Mutations in a minibinder directed at an Actinomycetota N-acetyltransferase domain-containing protein

Target sequence: MEKVTPSSYSLKQIKSPSEVSFKEIKSLVDLLKDAVANNYSVGFMRDSTEADFEKFWLDEISRCDSENGIFIAFSGDEVLGSVIVTRELRANGRHRAEFRKLLVHSTAQKMGIGTALEKLATNYAKDIGLMLLYLDSATSYLIDGVYEKWGWKKSGEIPNFAKNPDGSLVSTWFFYKLLN

Starting binder sequence: MTVDEKLEILEDAFEEAEKRFWEKHVDHPEKGPLPKSSPEYRKQVKKYNDFTHGLFQIYYAVKDKLKKEAAAQ

Folding the sequences together gives this model.
Amino acid sequence: MEKVTPSSYSLKQIKSPSEVSFKEIKSLVDLLKDAVANNYSVGFMRDSTEADFEKFWLDEISRCDSENGIFIAFSGDEVLGSVIVTRELRANGRHRAEFRKLLVHSTAQKMGIGTALEKLATNYAKDIGLMLLYLDSATSYLIDGVYEKWGWKKSGEIPNFAKNPDGSLVSTWFFYKLLN
Amino acid sequence: MTVDEKLEILEDAFEEAEKRFWEKHVDHPEKGPLPKSSPEYRKQVKKYNDFTHGLFQIYYAVKDKLKKEAAAQ
Repeated sequence: MEKVTPSSYSLKQIKSPSEVSFKEIKSLVDLLKDAVANNYSVGFMRDSTEADFEKFWLDEISRCDSENGIFIAFSGDEVLGSVIVTRELRANGRHRAEFRKLLVHSTAQKMGIGTALEKLATNYAKDIGLMLLYLDSATSYLIDGVYEKWGWKKSGEIPNFAKNPDGSLVSTWFFYKLLN
Repeated sequence: MTVDEKLEILEDAFEEAEKRFWEKHVDHPEKGPLPKSSPEYRKQVKKYNDFTHGLFQIYYAVKDKLKKEAAAQ
């Protein structure tokens, strides 16, 4: 099968497991495979399997009404990017959430997908009354200045916090964004 | 029929199987959905995930077999 970069994309929120098709799950698996193949530290290693990626997505999608806001950029059945907004469940933290798995497929770079997903997820967070967002990003995946452009602030770097898929150690930057 | 065309037919069948599971166990068309906050919803969604995982295992096994058969010709 030949991969073709689409000329456009759509955005949607996945609000239940029934809203994501078998083909879309397969494409979400491919999104993680793409990141690992490019040696990006996204929570998986070189020997991670398609079953590992599939289990991750099914688990996250199963919580999409109570804990997770899940957003995808897509064209047809192909998923080009993702972001997960995970709300804190502890009583003293219900005003905050973590951005997780803000990913863009390597074949779909420079289409504004990351910016569109960040904006959509931030608006969702505001709409449900969140006051604070936070995230972490391995320095090997981090595009210099991009989160700051979106209004995020660096809170710190932890050396050797994660491994790249090839086993090498990588630092992680932590960011936050105050919502008003 | 190409390998990719055969796999697409399988994908369509598996999407229908997932829909039928969901409608039988989680969100019946006439009775409506289980409450998403309920223990029963969480239990049935875990079974749905297990079912979907099984479909993916079958899919990858069939894909591997079809690709090996095509390569042997």

The site on the N-acetyltransferase domain-containing protein is mostly helical. Its nonpolar residues include P17, F22, I25 and L58, with basic K23 and K26 and acidic E50, E54, D59 and D65 among them. The 73-residue binder presents two helices. Helix 1 runs past target P17, S18 and S21 to K23 and also reaches K26, while helix 2 meets target P17, F22, I25, K26 and the stretch from E50 to S62.

All structures, and every gain, loss or lack of change described here, are computed estimates rather than measurements. Each variant carries one binder mutation and is compared with the baseline, the best design up to that point.

1. F14I, in helix 1, is predicted to be tolerated. Isoleucine packs against target F22 as the phenylalanine does, which suggests that an aliphatic group can stand in for the ring. Elsewhere, binder E8 loses its salt bridge to target K23, E15 its contact with target S21, and E18 its hydrogen bond to the target F22 backbone, with no evident net cost. The starting design remains the baseline.

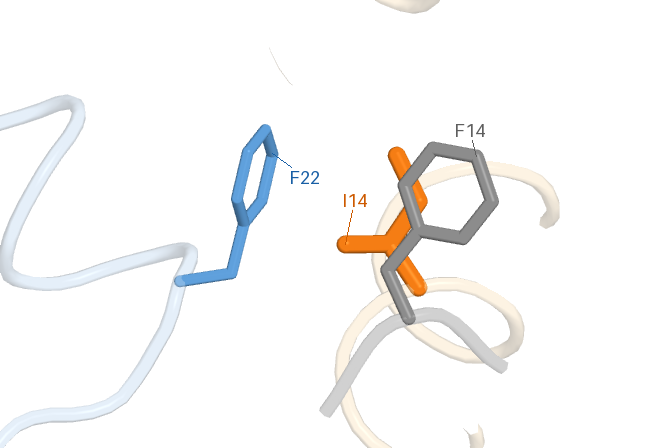
F14I beside target F22, with the old side chain in gray, the new one in orange and target residues in blue. Only one of the repeated predictions is pictured each time, with dashes for its possible hydrogen bonds; the description keeps to bonds found in a majority of the models.

2. Shortening a helix 1 acid with E15D is also predicted to be tolerated. The glutamate lies against target S21, F22 and K23 and hydrogen-bonds to the K23 backbone. Aspartate keeps the charge but touches only F22, bonding to that residue's backbone instead. The longer reach of glutamate thus seems to offer little, and the baseline is unchanged.

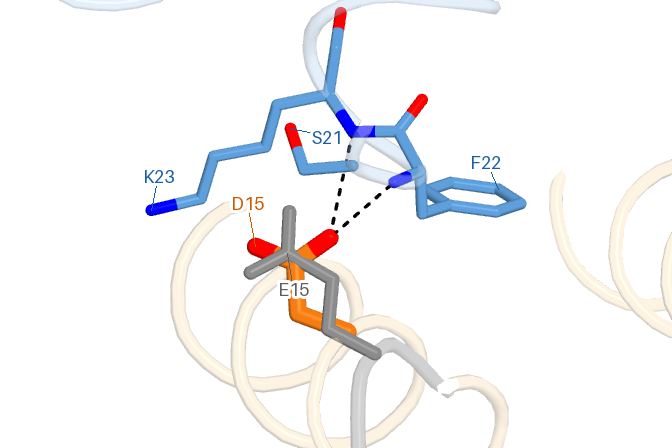
E15D with target S21, F22 and K23.

3. In helix 2, Y59V is predicted to be damaging. The tyrosine spans target F22 and K26, whereas valine reaches only F22, and binder E11 also loses its packing against target K23. Binder Y60 gains contacts with the target E50 backbone and A51, but these do not compensate. A broad ring probably covers the aliphatic stem of K26 in a way that a short side chain cannot, and Y59 stays.

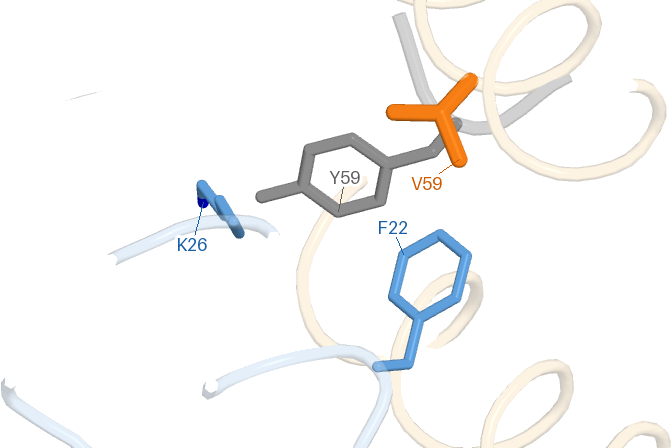
Y59V with target F22 and K26.

4. E15V is predicted to be advantageous. Valine gives up the glutamate's contact with target F22 and its hydrogen bond to the K23 backbone, but still packs against S21 and K23. Binder L55, in helix 2, now meets target F22. Since aspartate brings no gain here, shortening alone is an unlikely explanation; a compact nonpolar group may fit better than a carboxylate, which is costly to strip of water. This variant becomes the baseline.

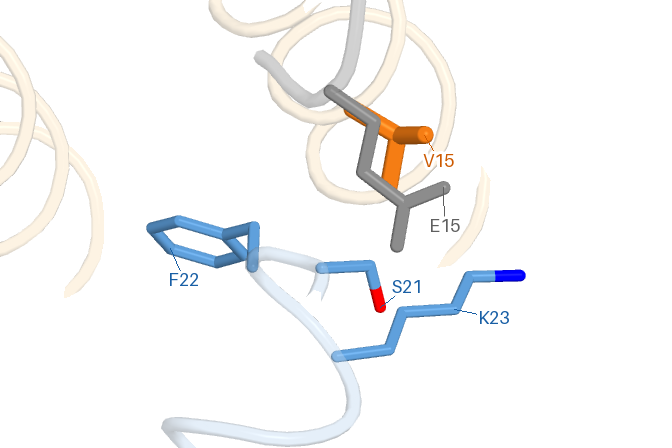
E15V with target S21, F22 and K23.

5. The helix 2 mutation Y48D is predicted to be severely damaging. In the baseline, the tyrosine rests on target P17, a favorable kind of pairing between an aromatic face and a proline ring. The variant cannot be placed reliably on the target, so its contacts are unknown. Replacing that ring with a small charged group plausibly removes an anchor, and Y48 is retained.

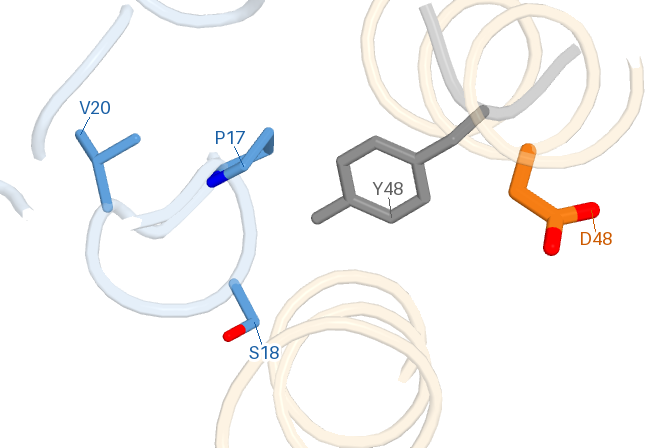
Y48D, overlaid on the pose of the earlier design, with target P17, S18 and V20.

6. One turn further along helix 2, T52N is predicted to be advantageous. Both threonine and asparagine pack against target L58, so the visible differences lie elsewhere. Binder E18 gains contact with target S21, and binder N49 exchanges a hydrogen bond to the target L58 backbone for one to D59. Removing threonine's branch next to the backbone may let the helices settle differently, although the direct contact does not explain the gain. T52N joins E15V in the baseline.

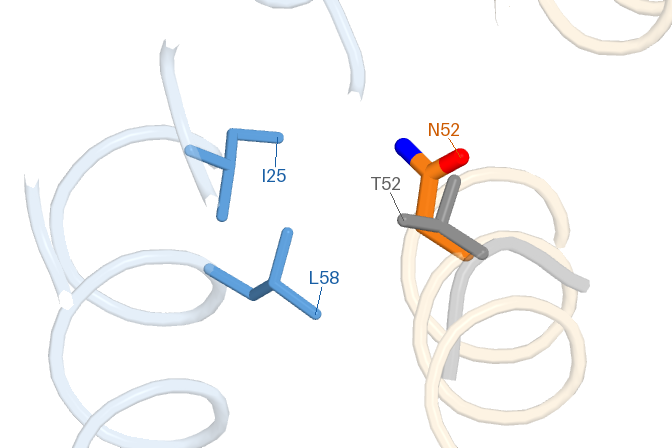
T52N with target I25 and L58.

7. E18Q, in helix 1, is predicted to be advantageous as well. Glutamine reproduces the glutamate's packing against target S21 and F22 and its hydrogen bond to the F22 backbone. With shape and contacts preserved, loss of the charge is the likely cause, since the glutamate forms no salt bridge with the target to repay its partial burial. The baseline now carries E15V, T52N and E18Q.

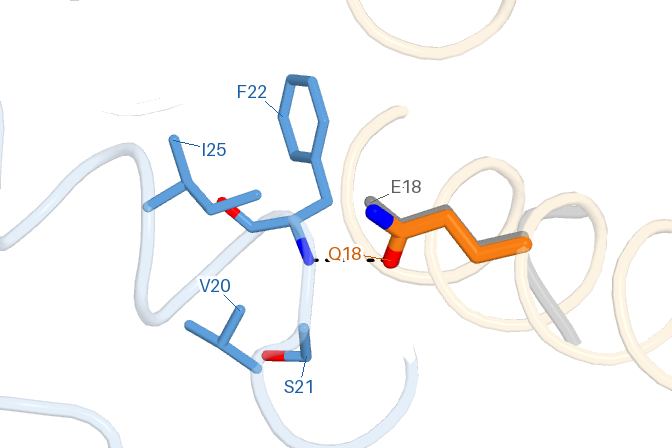
E18Q with target V20, S21, F22 and I25.

8. N49S is predicted to be tolerated in helix 2. The asparagine packs against target L58 and hydrogen-bonds to D59, while the shorter serine only grazes L58 and S62. Those asparagine contacts therefore appear to contribute little on balance. With no improvement, N49 stays in the baseline.

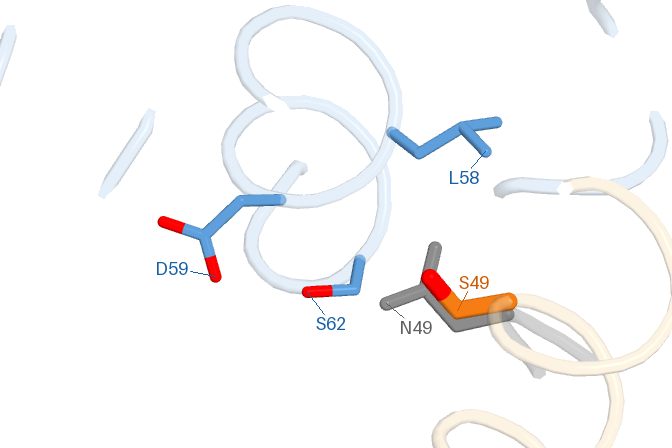
N49S with target L58, D59 and S62.

9. At position 18 of helix 1, Q18L is predicted to be damaging. Leucine still packs against target F22, but loses the contact with S21 and cannot hydrogen-bond to the F22 backbone through its side chain. Binder V15 also parts from target S21, and binder L55 from target F22. The shorter, forked side chain may fit this space poorly, and Q18 is kept.

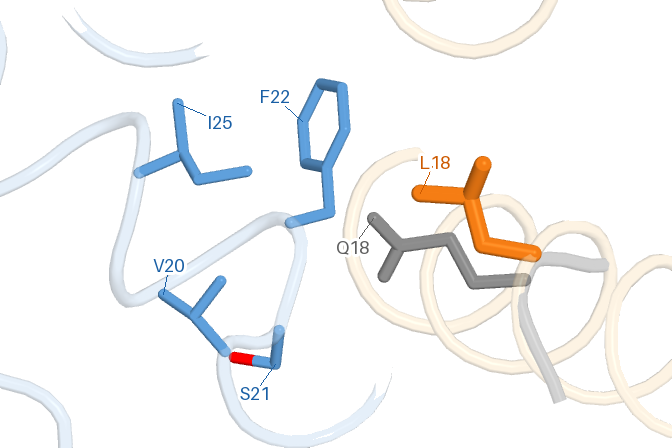
Q18L with target V20, S21, F22 and I25.

10. For Q18M, the prediction is that the mutation is tolerated. Methionine packs against both target S21 and F22, although the backbone hydrogen bond and the contact between binder L55 and target F22 disappear. Leucine incurs these same losses, so they are unlikely to explain its penalty by themselves. The series suggests that position 18 needs an uncharged, flexible side chain long enough to reach S21. The baseline keeps glutamine.

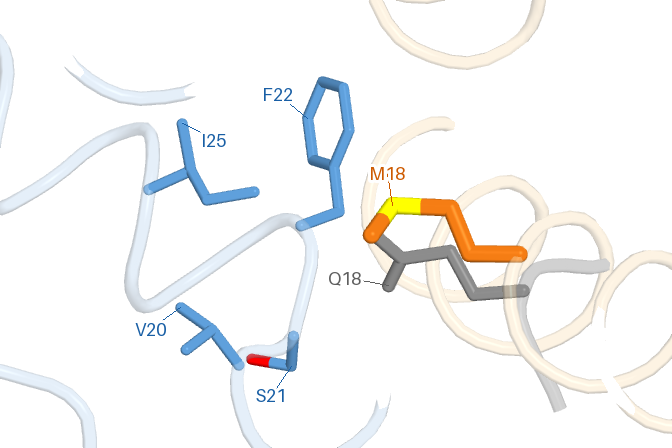
Q18M with target V20, S21, F22 and I25.

11. Lengthening the helix 2 amide with N52Q is predicted to be tolerated. Glutamine packs against target L58 as asparagine does, and binder Q18 gains a hydrogen bond to the target V20 backbone without a net benefit. There appears to be room for one extra methylene, but the baseline retains N52.

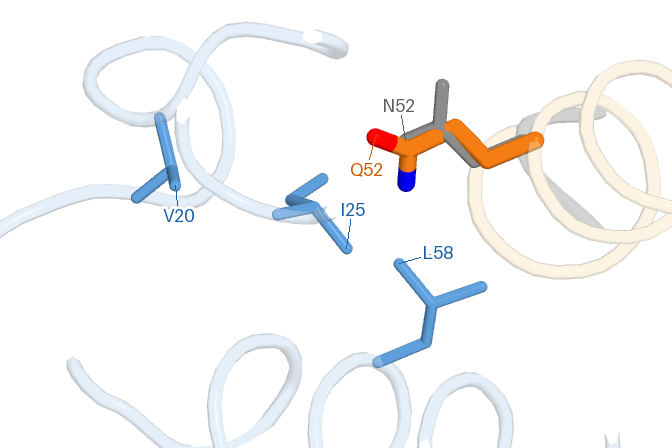
N52Q with target V20, I25 and L58.

12. L55W, also in helix 2, is predicted to be damaging. The leucine packs against target F22, whereas the much larger tryptophan makes only glancing contact. Because Q18M loses the L55 contact without penalty, that loss may not be the whole cause; the rigid indole may also be hard to accommodate. L55 stays.

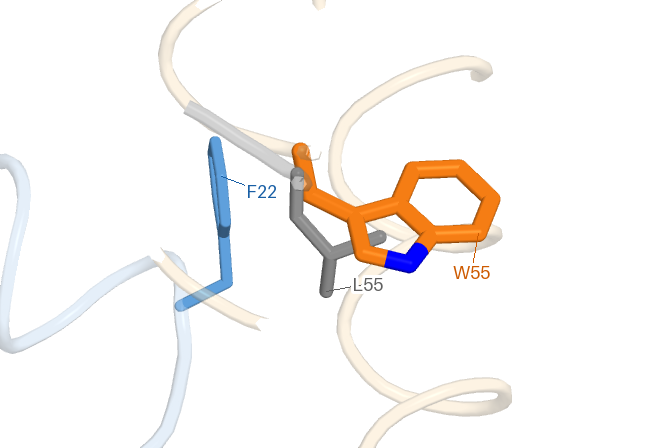
L55W beside target F22.

13. The neighboring mutation F56L is predicted to be damaging. The phenylalanine reaches target F22, I25, K26 and E54, bridging two target helices, while leucine keeps only F22 and E54. Binder V15 loses target S21, and binder Y41 loses its packing and hydrogen bond with target D65, although binder N49 regains its bond to the target L58 backbone. Leucine probably underfills the space that the ring occupies, and F56 is retained.

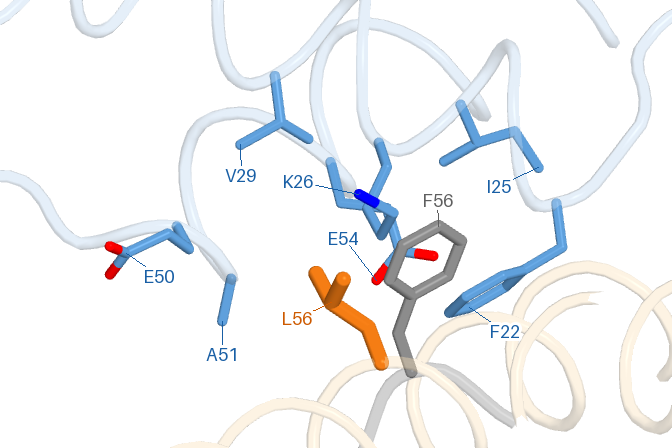
F56L with target F22, I25, K26, V29, E50, A51 and E54.

14. In helix 1, E11F is predicted to be strongly damaging. Phenylalanine packs against the same target residues as the glutamate, F22, K23 and K26, but cannot form its salt bridge with K26. Unlike the acids at positions 15 and 18, this one pairs with a positive charge on the target, which probably explains why it matters. The baseline keeps E11.

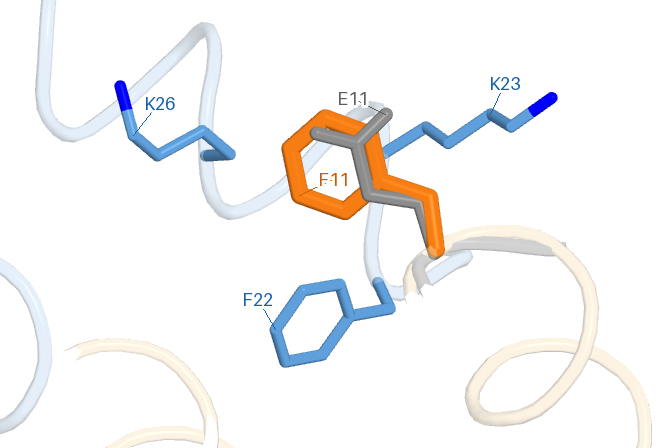
E11F with target F22, K23 and K26.

15. N52Y is predicted to be highly damaging. Where asparagine touches only target L58, tyrosine extends from helix 2 to F22 and I25 as well, and hydrogen-bonds to the backbone of S21 and F22. Binder F56 gains contact with target E50, but binder Y41 loses target D65 and binder N49 loses its bond to target D59. The ring may wedge into a space suited to a slimmer amide and displace helix 2, so that added local contacts come at the expense of the overall fit. The baseline is unchanged.

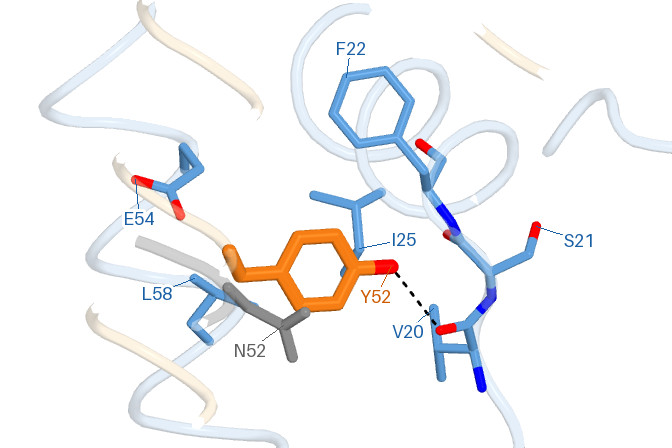
N52Y with target V20, S21, F22, I25, E54 and L58.

The best design overall carries E15V, E18Q and T52N. It is predicted to be a large improvement on the starting binder, and its interface is modelled with confidence.

Final binder sequence: MTVDEKLEILEDAFVEAQKRFWEKHVDHPEKGPLPKSSPEYRKQVKKYNDFNHGLFQIYYAVKDKLKKEAAAQ

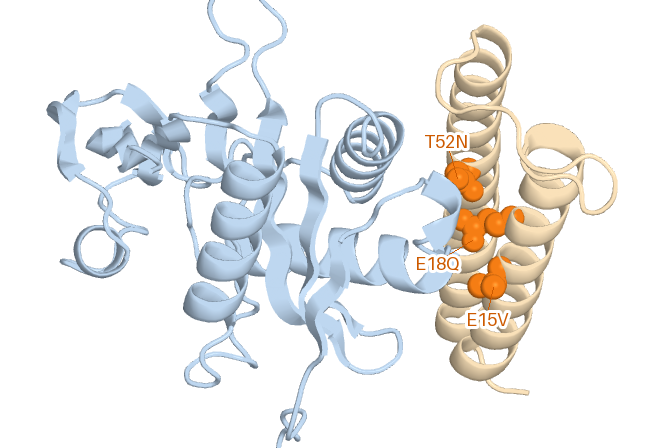
The final complex, with the target in pale blue, the binder in pale orange and side chains that differ from the start as orange spheres.

The predictions favor a binder that surrounds target F22 and anchors on either side of it. Aromatic residues are preferred to the smaller replacements tried at binder position 48, against target P17, and at positions 56 and 59, against target F22 and K26. Position 11 favors an acid that pairs with target K26. Near target S21, the preference is for uncharged side chains: compact valine at 15, and glutamine or methionine at 18. Position 52 suits asparagine or glutamine against target L58, and position 55 suits leucine, while 14 and 49 accept the smaller residues tried.

The predictions argue against acids at 15, 18 and 48, leucine at 18, shrinking the aromatic anchors, and bulky rings at 11, 52 and 55. On this target, matching size and charge to each position appears to matter more than adding contacts.